A binder at this site must cover exposed hydrophobic side chains while accommodating the acidic and basic residues around them. Burying nonpolar surface is generally favorable, but stripping water from a charge is costly unless a partner replaces it. The target is a response regulator from Mesorhizobium, and the binder is an antibody Fv.

Target: MRKPLALIVEDEPMIVVDIEASLKQAGFAVASEPSCVRARQILALVEPDVVILDVLLQDGVSSSVAEELVARNIPFVVYSATDIEDRGEAFKAGTFVEKPADDSVLVALASSMARHPRLANTLPSG

Starting binder: VH: QVQLVESGGGVVQPGRSLRLSCAASGFTLSYYNMHWVRQAPGKGLEWVAVISSFEGDTYSVDSVKGRFTISRDNSKNTLFLQMNSLRAEDTAVYYCAKRGSDGGGRFPLDVWGQGTTVTVSS VL: QSVLTQPPSVSAAPGQKVTISCSGSSSSFGIYYLSWYQQLPGTAPKLLIYDATNRASGIPDRFSGSKSGTSTTLGITGLQTGDEADYYCGTVDFSEFRYVFGGGTKLTVL

Computed backbone of the complex, before any changes:
Amino acid sequence: MRKPLALIVEDEPMIVVDIEASLKQAGFAVASEPSCVRARQILALVEPDVVILDVLLQDGVSSSVAEELVARNIPFVVYSATDIEDRGEAFKAGTFVEKPADDSVLVALASSMARHPRLANTLPSG
Amino acid sequence: QVQLVESGGGVVQPGRSLRLSCAASGFTLSYYNMHWVRQAPGKGLEWVAVISSFEGDTYSVDSVKGRFTISRDNSKNTLFLQMNSLRAEDTAVYYCAKRGSDGGGRFPLDVWGQGTTVTVSS
Amino acid sequence: QSVLTQPPSVSAAPGQKVTISCSGSSSSFGIYYLSWYQQLPGTAPKLLIYDATNRASGIPDRFSGSKSGTSTTLGITGLQTGDEADYYCGTVDFSEFRYVFGGGTKLTVL
């Protein structure tokens, strides 16, 4: 069985380093992207088993990334210091965790959500 | 039943343009990330471009950026590659391919067309 | 210069077993997500193996994939003359944000 893939979408390098180390220790392969543009680019090539998504990035609110994750049934954690009310309906499909949180919380959520990376066979699964 | 058929290849001079088509049947093309992959004579496979199933975002290899545009027409279930400013090194067989969406495979190109040949020579 | 390295050729007699290796020069390759493709002469590539070890639908069980450390291996048992082809590994390069293929391995069945 292959390693589960986690994608971290976060523009603060110190946060990425901490989360990445903890996810790798828990058995994940990890990719990270600092922006919405870069996240959308890698999502065109890969399907992560779980995403850790910050709401506010230097290139704007990550609602377009959240919308893609919802459309593709990719589970995600919304890891944000800010309230997600009025940021878009897509963020409500994720599991909200307020910054700062212990890395063990994020790892536990990621591990649970990634155990069955496809929830139901919706669009466009066969 | 699931099938991809490329067309539009031919012989052209450097600097000219061609548009390749890839007709899909047996599945809805817009539900999948779709790729172009090329193979120069006697060489290996080279990935060229992808169009995302989500909102149609496109990405391509650096050597073709600004010259090639991947696109689709959902009403015709057809993928395109517009190739402008063609160079001799673009000579290749061009394949379209579908990325798999289930069965545990994250990155495979699970369905390929038979290819269309582009020759760029003066 | 990230490269997926395959031997340029391998050969074996009908009925024998052959293996083809694929290894990356960079830790950025998704070796656990690697696929194997068969390209018969004059035809398009066909998916054989995905996620390094899983056979694609309709692929006979004499084709197998395995992984060890930084490399993956395609195994073919019970070789047939119809297996003469070029074989490619492929995966995502996370550092360059592109799909990459190995250079290909030509299999000759003597």

All structures and outcomes here are computed predictions, untested by experiment. The prefixes H: and L: mark the binder's heavy and light chains, and unprefixed residues belong to the target. Numbering is sequential along each chain.

## Round 1: H:H35Y

The H:H35Y variant is predicted to engage the target far less strongly than the starting binder, which remains the running best. H:His35, in CDR-H1, only grazes Leu45. The variant yields no reliable pose, so we can only infer that the larger ring fits poorly.

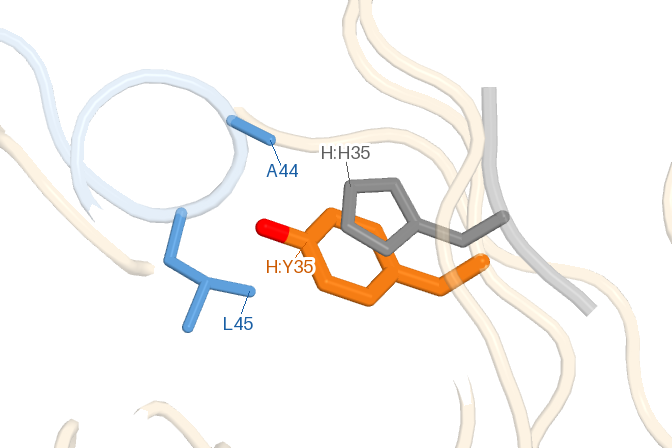
H:H35Y beside target Ala44 and Leu45, with the old side chain gray, the new one orange and target residues blue. In every panel, a dashed line is a polar contact in that particular model; the text counts only contacts that most of the models share.

## Round 2: H:R106Y and L:Y32D

After H:R106Y and L:Y32D, the modelled binder holds on more tightly than the running best. In CDR-H3, H:Arg106 forms a salt bridge with Asp49 but lies near the positive Arg2 and Arg118. Tyrosine still packs against Glu47 and hydrogen-bonds to Arg118, plausibly relieving repulsion.

In CDR-L1, L:Asp32 rests against Lys3 as the tyrosine did, while L:Tyr33 loses its hydrogen bond to the Leu5 backbone. Both mutations are carried forward, and neither can take sole credit.

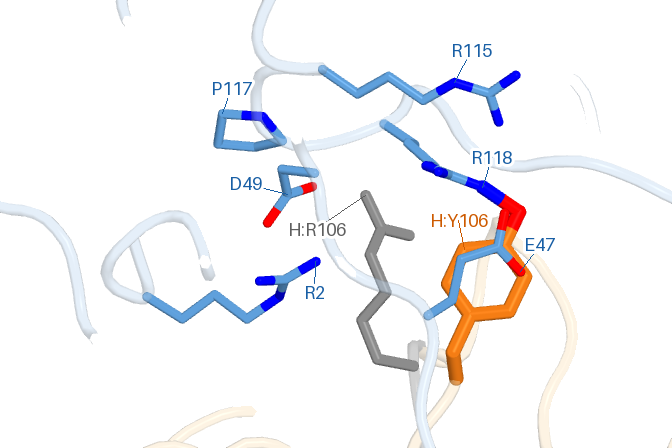
H:R106Y among target Arg2, Glu47, Asp49 and Arg118.

## Round 3: H:V50A

For H:V50A, the predicted verdict is a severely impaired binder. H:Val50, in CDR-H2, lightly touches Ala44 and Leu45, and the alanine variant cannot be placed with confidence. Removing two methyl groups may leave a cavity or deprive neighboring residues of support. Valine stays.

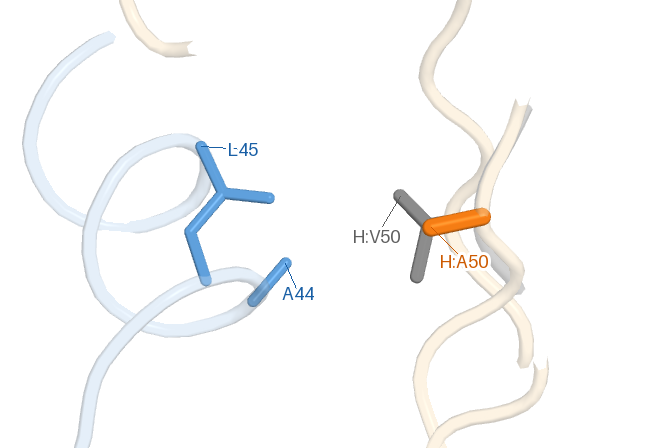
H:V50A beside target Ala44 and Leu45.

## Round 4: H:D102K and L:Y33F

The call for H:D102K with L:Y33F is that predicted binding is flat. Neither side chain at H:102 contacts the target steadily. L:Tyr33 packs against Arg2, Leu5 and Ala29 and hydrogen-bonds to the Lys3 backbone, whereas phenylalanine simply packs against Lys3 and Ala29. The pose shifts and L:Asp32 gains a salt bridge with Lys3, perhaps compensating. Neither mutation is kept.

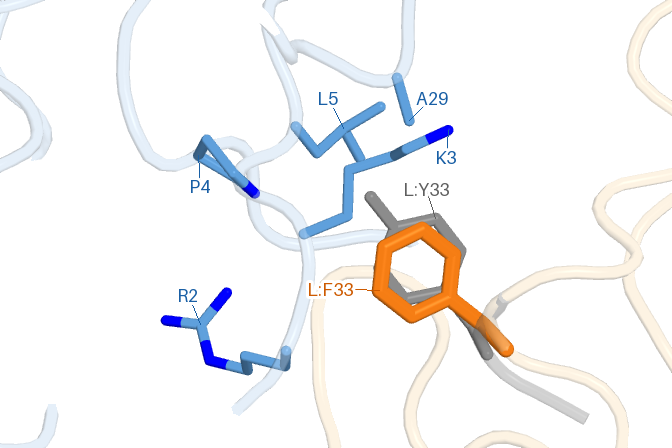
L:Y33F with target Arg2, Lys3, Leu5 and Ala29.

## Round 5: H:F27W

H:F27W against the running best is a predicted tie. Neither ring at this CDR-H1 position makes lasting contact with the target. Elsewhere, L:Phe94 loses its packing against Ile42 at no evident cost. The running best is unchanged.

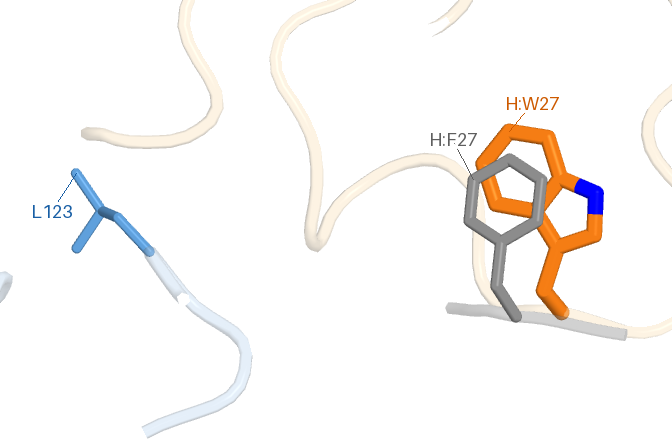
H:F27W with target Leu123.

## Round 6: L:Y33F

Modelling places L:Y33F alone level with the running best. The ring stays against Leu5 and Ala29, but the Arg2 contact and the Lys3 backbone hydrogen bond disappear. Again the pose shifts and L:Asp32 pairs with Lys3, while H:Tyr106 leaves Glu47. The hydroxyl seems dispensable, but removing it gains nothing, so tyrosine stays.

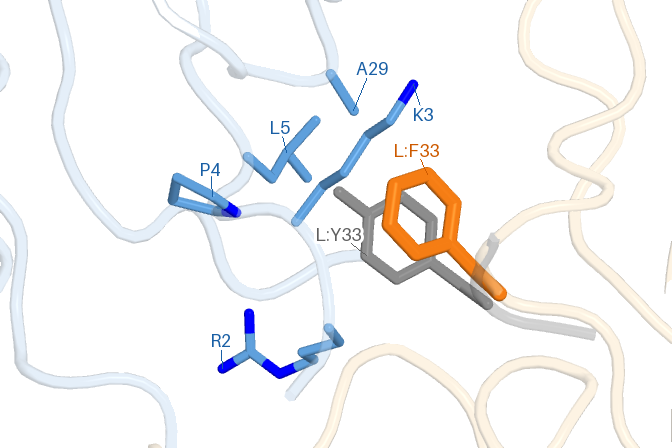
L:Y33F near target Lys3, Leu5 and Ala29.

## Round 7: L:F97L

The L:F97L variant is predicted to engage the target far more strongly than the running best, and it is carried forward. Both side chains at this CDR-L3 position lie against Glu33, Arg38, Gln41 and Ile42. With leucine, the binder backbone gains hydrogen bonds from L:Leu97 to Gln41 and from L:Ser95 to Arg38, and H:Tyr106 bonds to Asp49. A reasonable inference is that the smaller side chain lets the loop settle against the target helix without sacrificing packing.

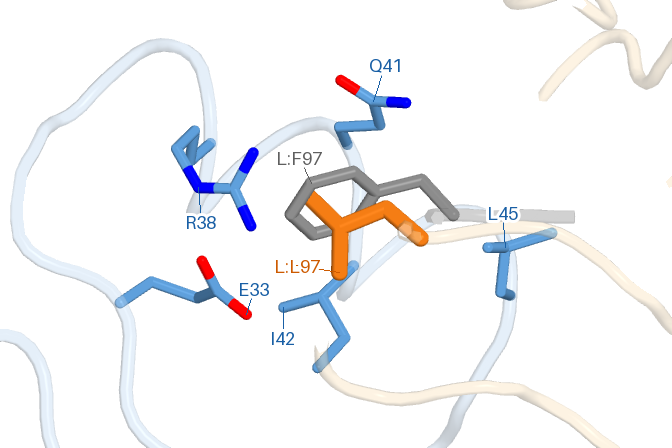
L:F97L with target Glu33, Arg38, Gln41 and Ile42.

## Round 8: H:G104P

After H:G104P, the binder is expected to hold on about as tightly as the running best. This CDR-H3 glycine has no steady target contact. Proline packs against Asp49, and its backbone hydrogen-bonds to Arg2, but H:Tyr106 loses contacts with Arg2, Glu47 and Asp49. Gains and losses may cancel, and the mutation is dropped.

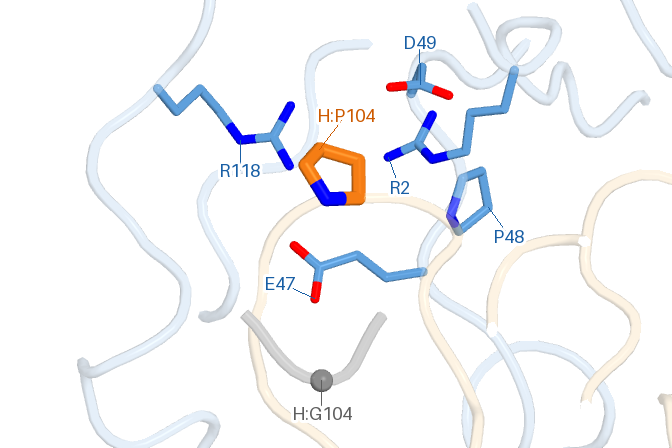
H:G104P near target Arg2, Glu47 and Asp49, with the old binder laid onto the new pose.

## Round 9: H:S101A

For H:S101A, the computed verdict is an equivalent binder. Serine in CDR-H3 skims Asn121, Leu123 and Ser125, while alanine skims Arg118 and Asn121. The H:Gly103 backbone gains a hydrogen bond to Arg2 without evident benefit. These glancing contacts seem to contribute little, and serine stays.

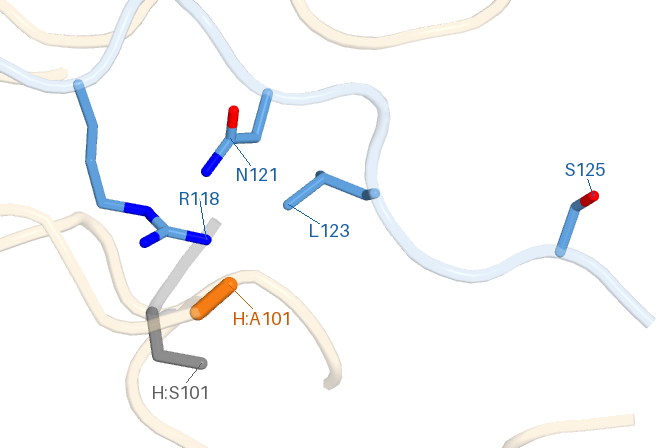
H:S101A with target Arg118, Asn121, Leu123 and Ser125.

## Round 10: H:D57N

The call for H:D57N is that predicted binding is essentially unchanged. H:Asp57, in CDR-H2, forms a salt bridge with Arg40 but sits near the negative Glu68. Neutral asparagine only brushes Arg40, so attraction and repulsion may vanish together. Elsewhere, L:Tyr99 gains packing against Leu45, while the links from H:Arg99 to Glu47 and from H:Tyr106 to Asp49 are lost. Aspartate is retained.

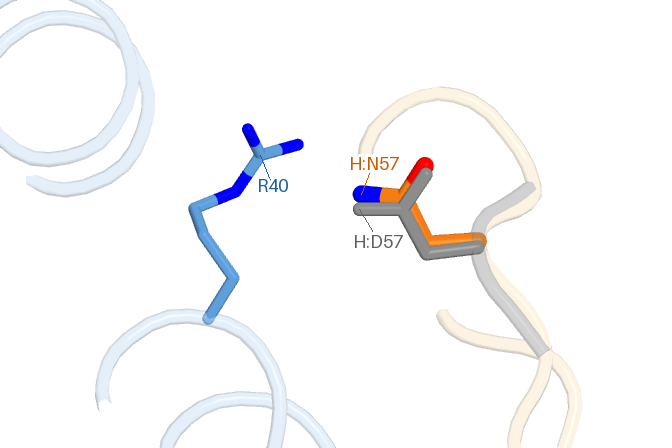
H:D57N beside target Arg40.

## Round 11: L:Y99R

L:Y99R against the running best gives the predicted advantage to the variant, which is carried forward. The CDR-L3 tyrosine has no steady contact, and arginine only just reaches Leu45. H:Asn33 gains packing against Ala44, while H:Tyr106 loses contacts with Arg2 and Asp49. These changes do not clearly explain the improvement.

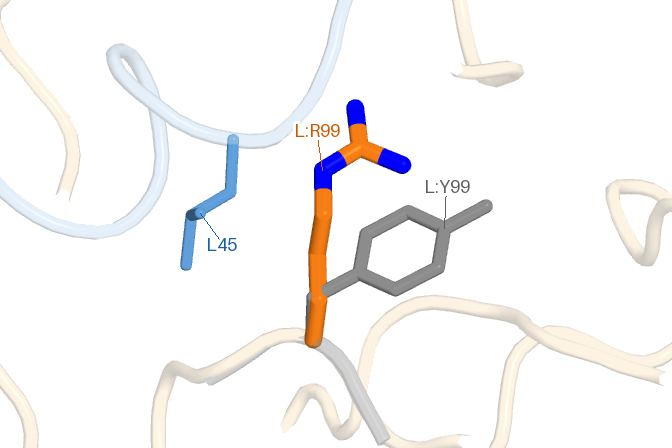
L:Y99R beside target Leu45.

## Round 12: H:Y59W

Modelling puts H:Y59W on a par with the running best. In CDR-H2, tyrosine covers Gln41 and Ala44. Tryptophan also reaches Arg40, and H:Val50 now packs against Ala44. There appears to be room for either ring, but more contact brings no predicted gain, so tyrosine stays.

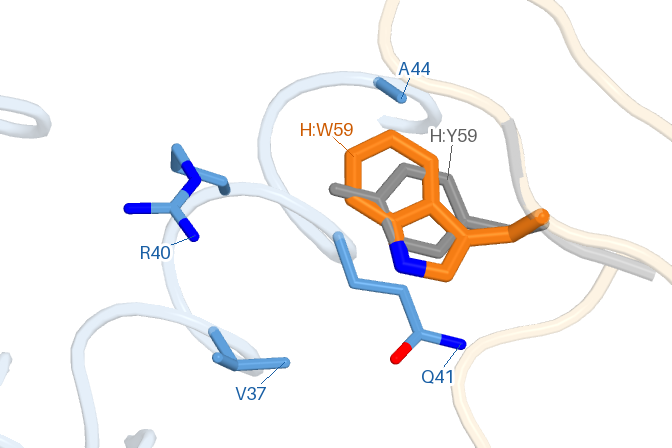
H:Y59W with target Arg40, Gln41 and Ala44.

## Round 13: H:G104Y

The H:G104Y variant is predicted to engage the target more strongly than the running best, and it is kept. Neither residue contacts the target steadily. However, nearby H:Tyr106 gains packing against Leu45 and Val46 and a hydrogen bond to Arg72, while H:Asn33 loses its packing against Ala44. The effect is probably indirect, through the shape of CDR-H3. Stiffening alone is an unlikely explanation, since proline here brings no gain.

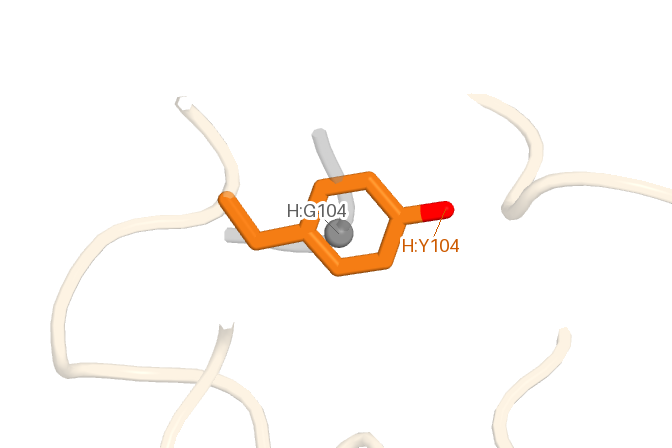
H:G104Y, with no target residue close enough to draw.

## Round 14: H:Y32S and H:H35Y

After H:Y32S and H:H35Y, the modelled binder holds on far more loosely than the running best, and both are discarded. Serine gives up the faint contacts of H:Tyr32 with Thr122 and Leu123. Where histidine grazes Leu45, H:Tyr35 packs against it and hydrogen-bonds to the Ala44 and Leu45 backbones.

The pose shifts, and although H:Asn33 and H:Val50 gain contacts, H:Tyr106 loses its packing against Leu45 and Val46 and its bond to Arg72. Round 1 makes H:H35Y the likelier cause, though H:Y32S may contribute. New hydrogen bonds need not improve the interface as a whole.

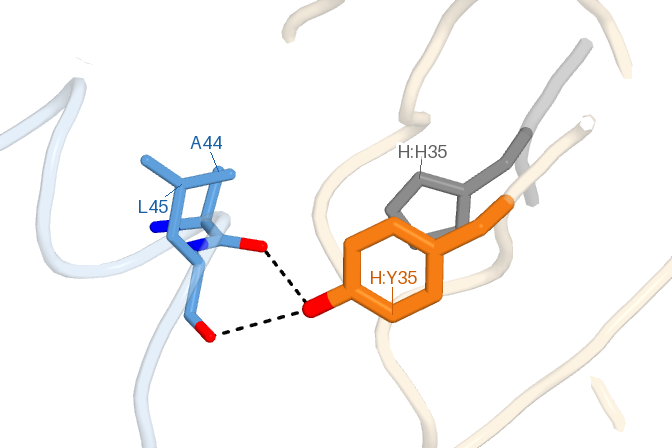
H:H35Y with target Ala44 and Leu45.

## Round 15: H:Y106R and L:R99Y

For H:Y106R with L:R99Y, the predicted verdict is an impaired binder. H:Arg106 keeps the Glu47 contact and pairs with Asp49, but it gives up Leu45, Val46 and Arg72 and brings positive charge near Arg2 and Arg118. Either residue at L:99 only brushes Leu45. Lost packing and repulsion are plausible costs, but round 11 suggests that L:R99Y also contributes. Neither mutation is kept.

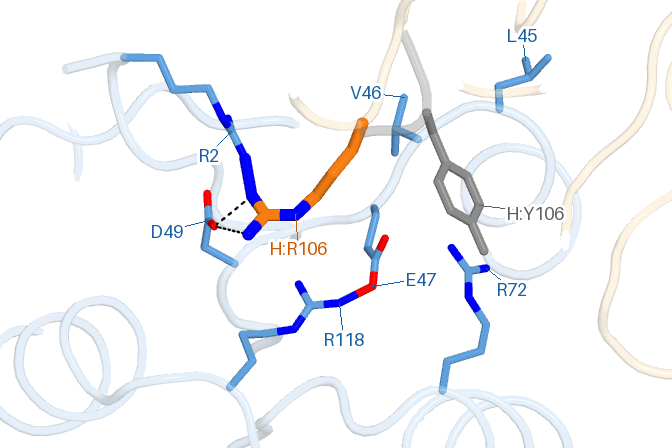
H:Y106R among target Arg2, Leu45, Val46, Asp49, Arg72 and Arg118.

## The resulting design

The overall best comes from round 13. It carries H:G104Y, H:R106Y, L:Y32D, L:F97L and L:Y99R, and is predicted to bind far better than the start, with a confidently modelled interface.

Final binder: VH: QVQLVESGGGVVQPGRSLRLSCAASGFTLSYYNMHWVRQAPGKGLEWVAVISSFEGDTYSVDSVKGRFTISRDNSKNTLFLQMNSLRAEDTAVYYCAKRGSDGYGYFPLDVWGQGTTVTVSS VL: QSVLTQPPSVSAAPGQKVTISCSGSSSSFGIDYLSWYQQLPGTAPKLLIYDATNRASGIPDRFSGSKSGTSTTLGITGLQTGDEADYYCGTVDFSELRRVFGGGTKLTVL

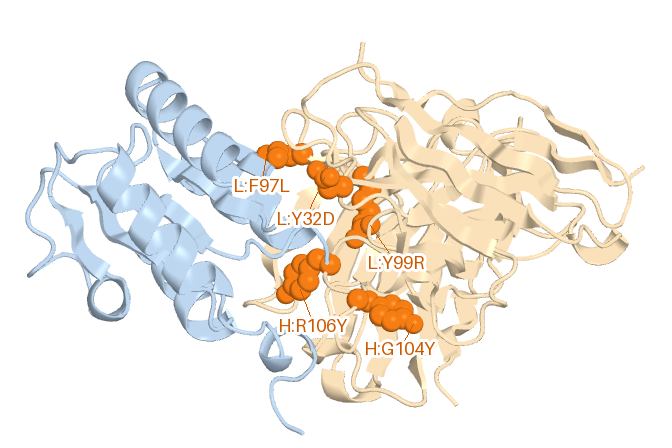
The whole final complex, with the target pale blue, the binder pale orange and side chains that differ from the start as orange spheres.

The predictions favor nonpolar and aromatic cover over Leu5, Ile42, Leu45 and Val46, supplied by L:Val92, L:Phe94, H:Tyr106 and H:Phe107. The clearest single preference is leucine over phenylalanine at L:97, against the helix bearing Arg38 and Gln41. Rings at H:31, H:54, H:59 and L:33 extend the packing, and the last two tolerate another aromatic residue.

Around this patch, L:Asp51 pairs with Arg2 and H:Asp57 with Arg40, although the latter charge appears optional. The predictions favor neutral tyrosine over arginine at H:106, a comparison made only alongside other mutations. They also favor H:Tyr104 and L:Arg99 despite little or no direct contact.

The changes to avoid lie opposite Ala44 and Leu45: enlarging H:His35 to tyrosine or shrinking H:Val50 to alanine. Both residues touch the target only lightly, yet either replacement greatly weakens predicted binding.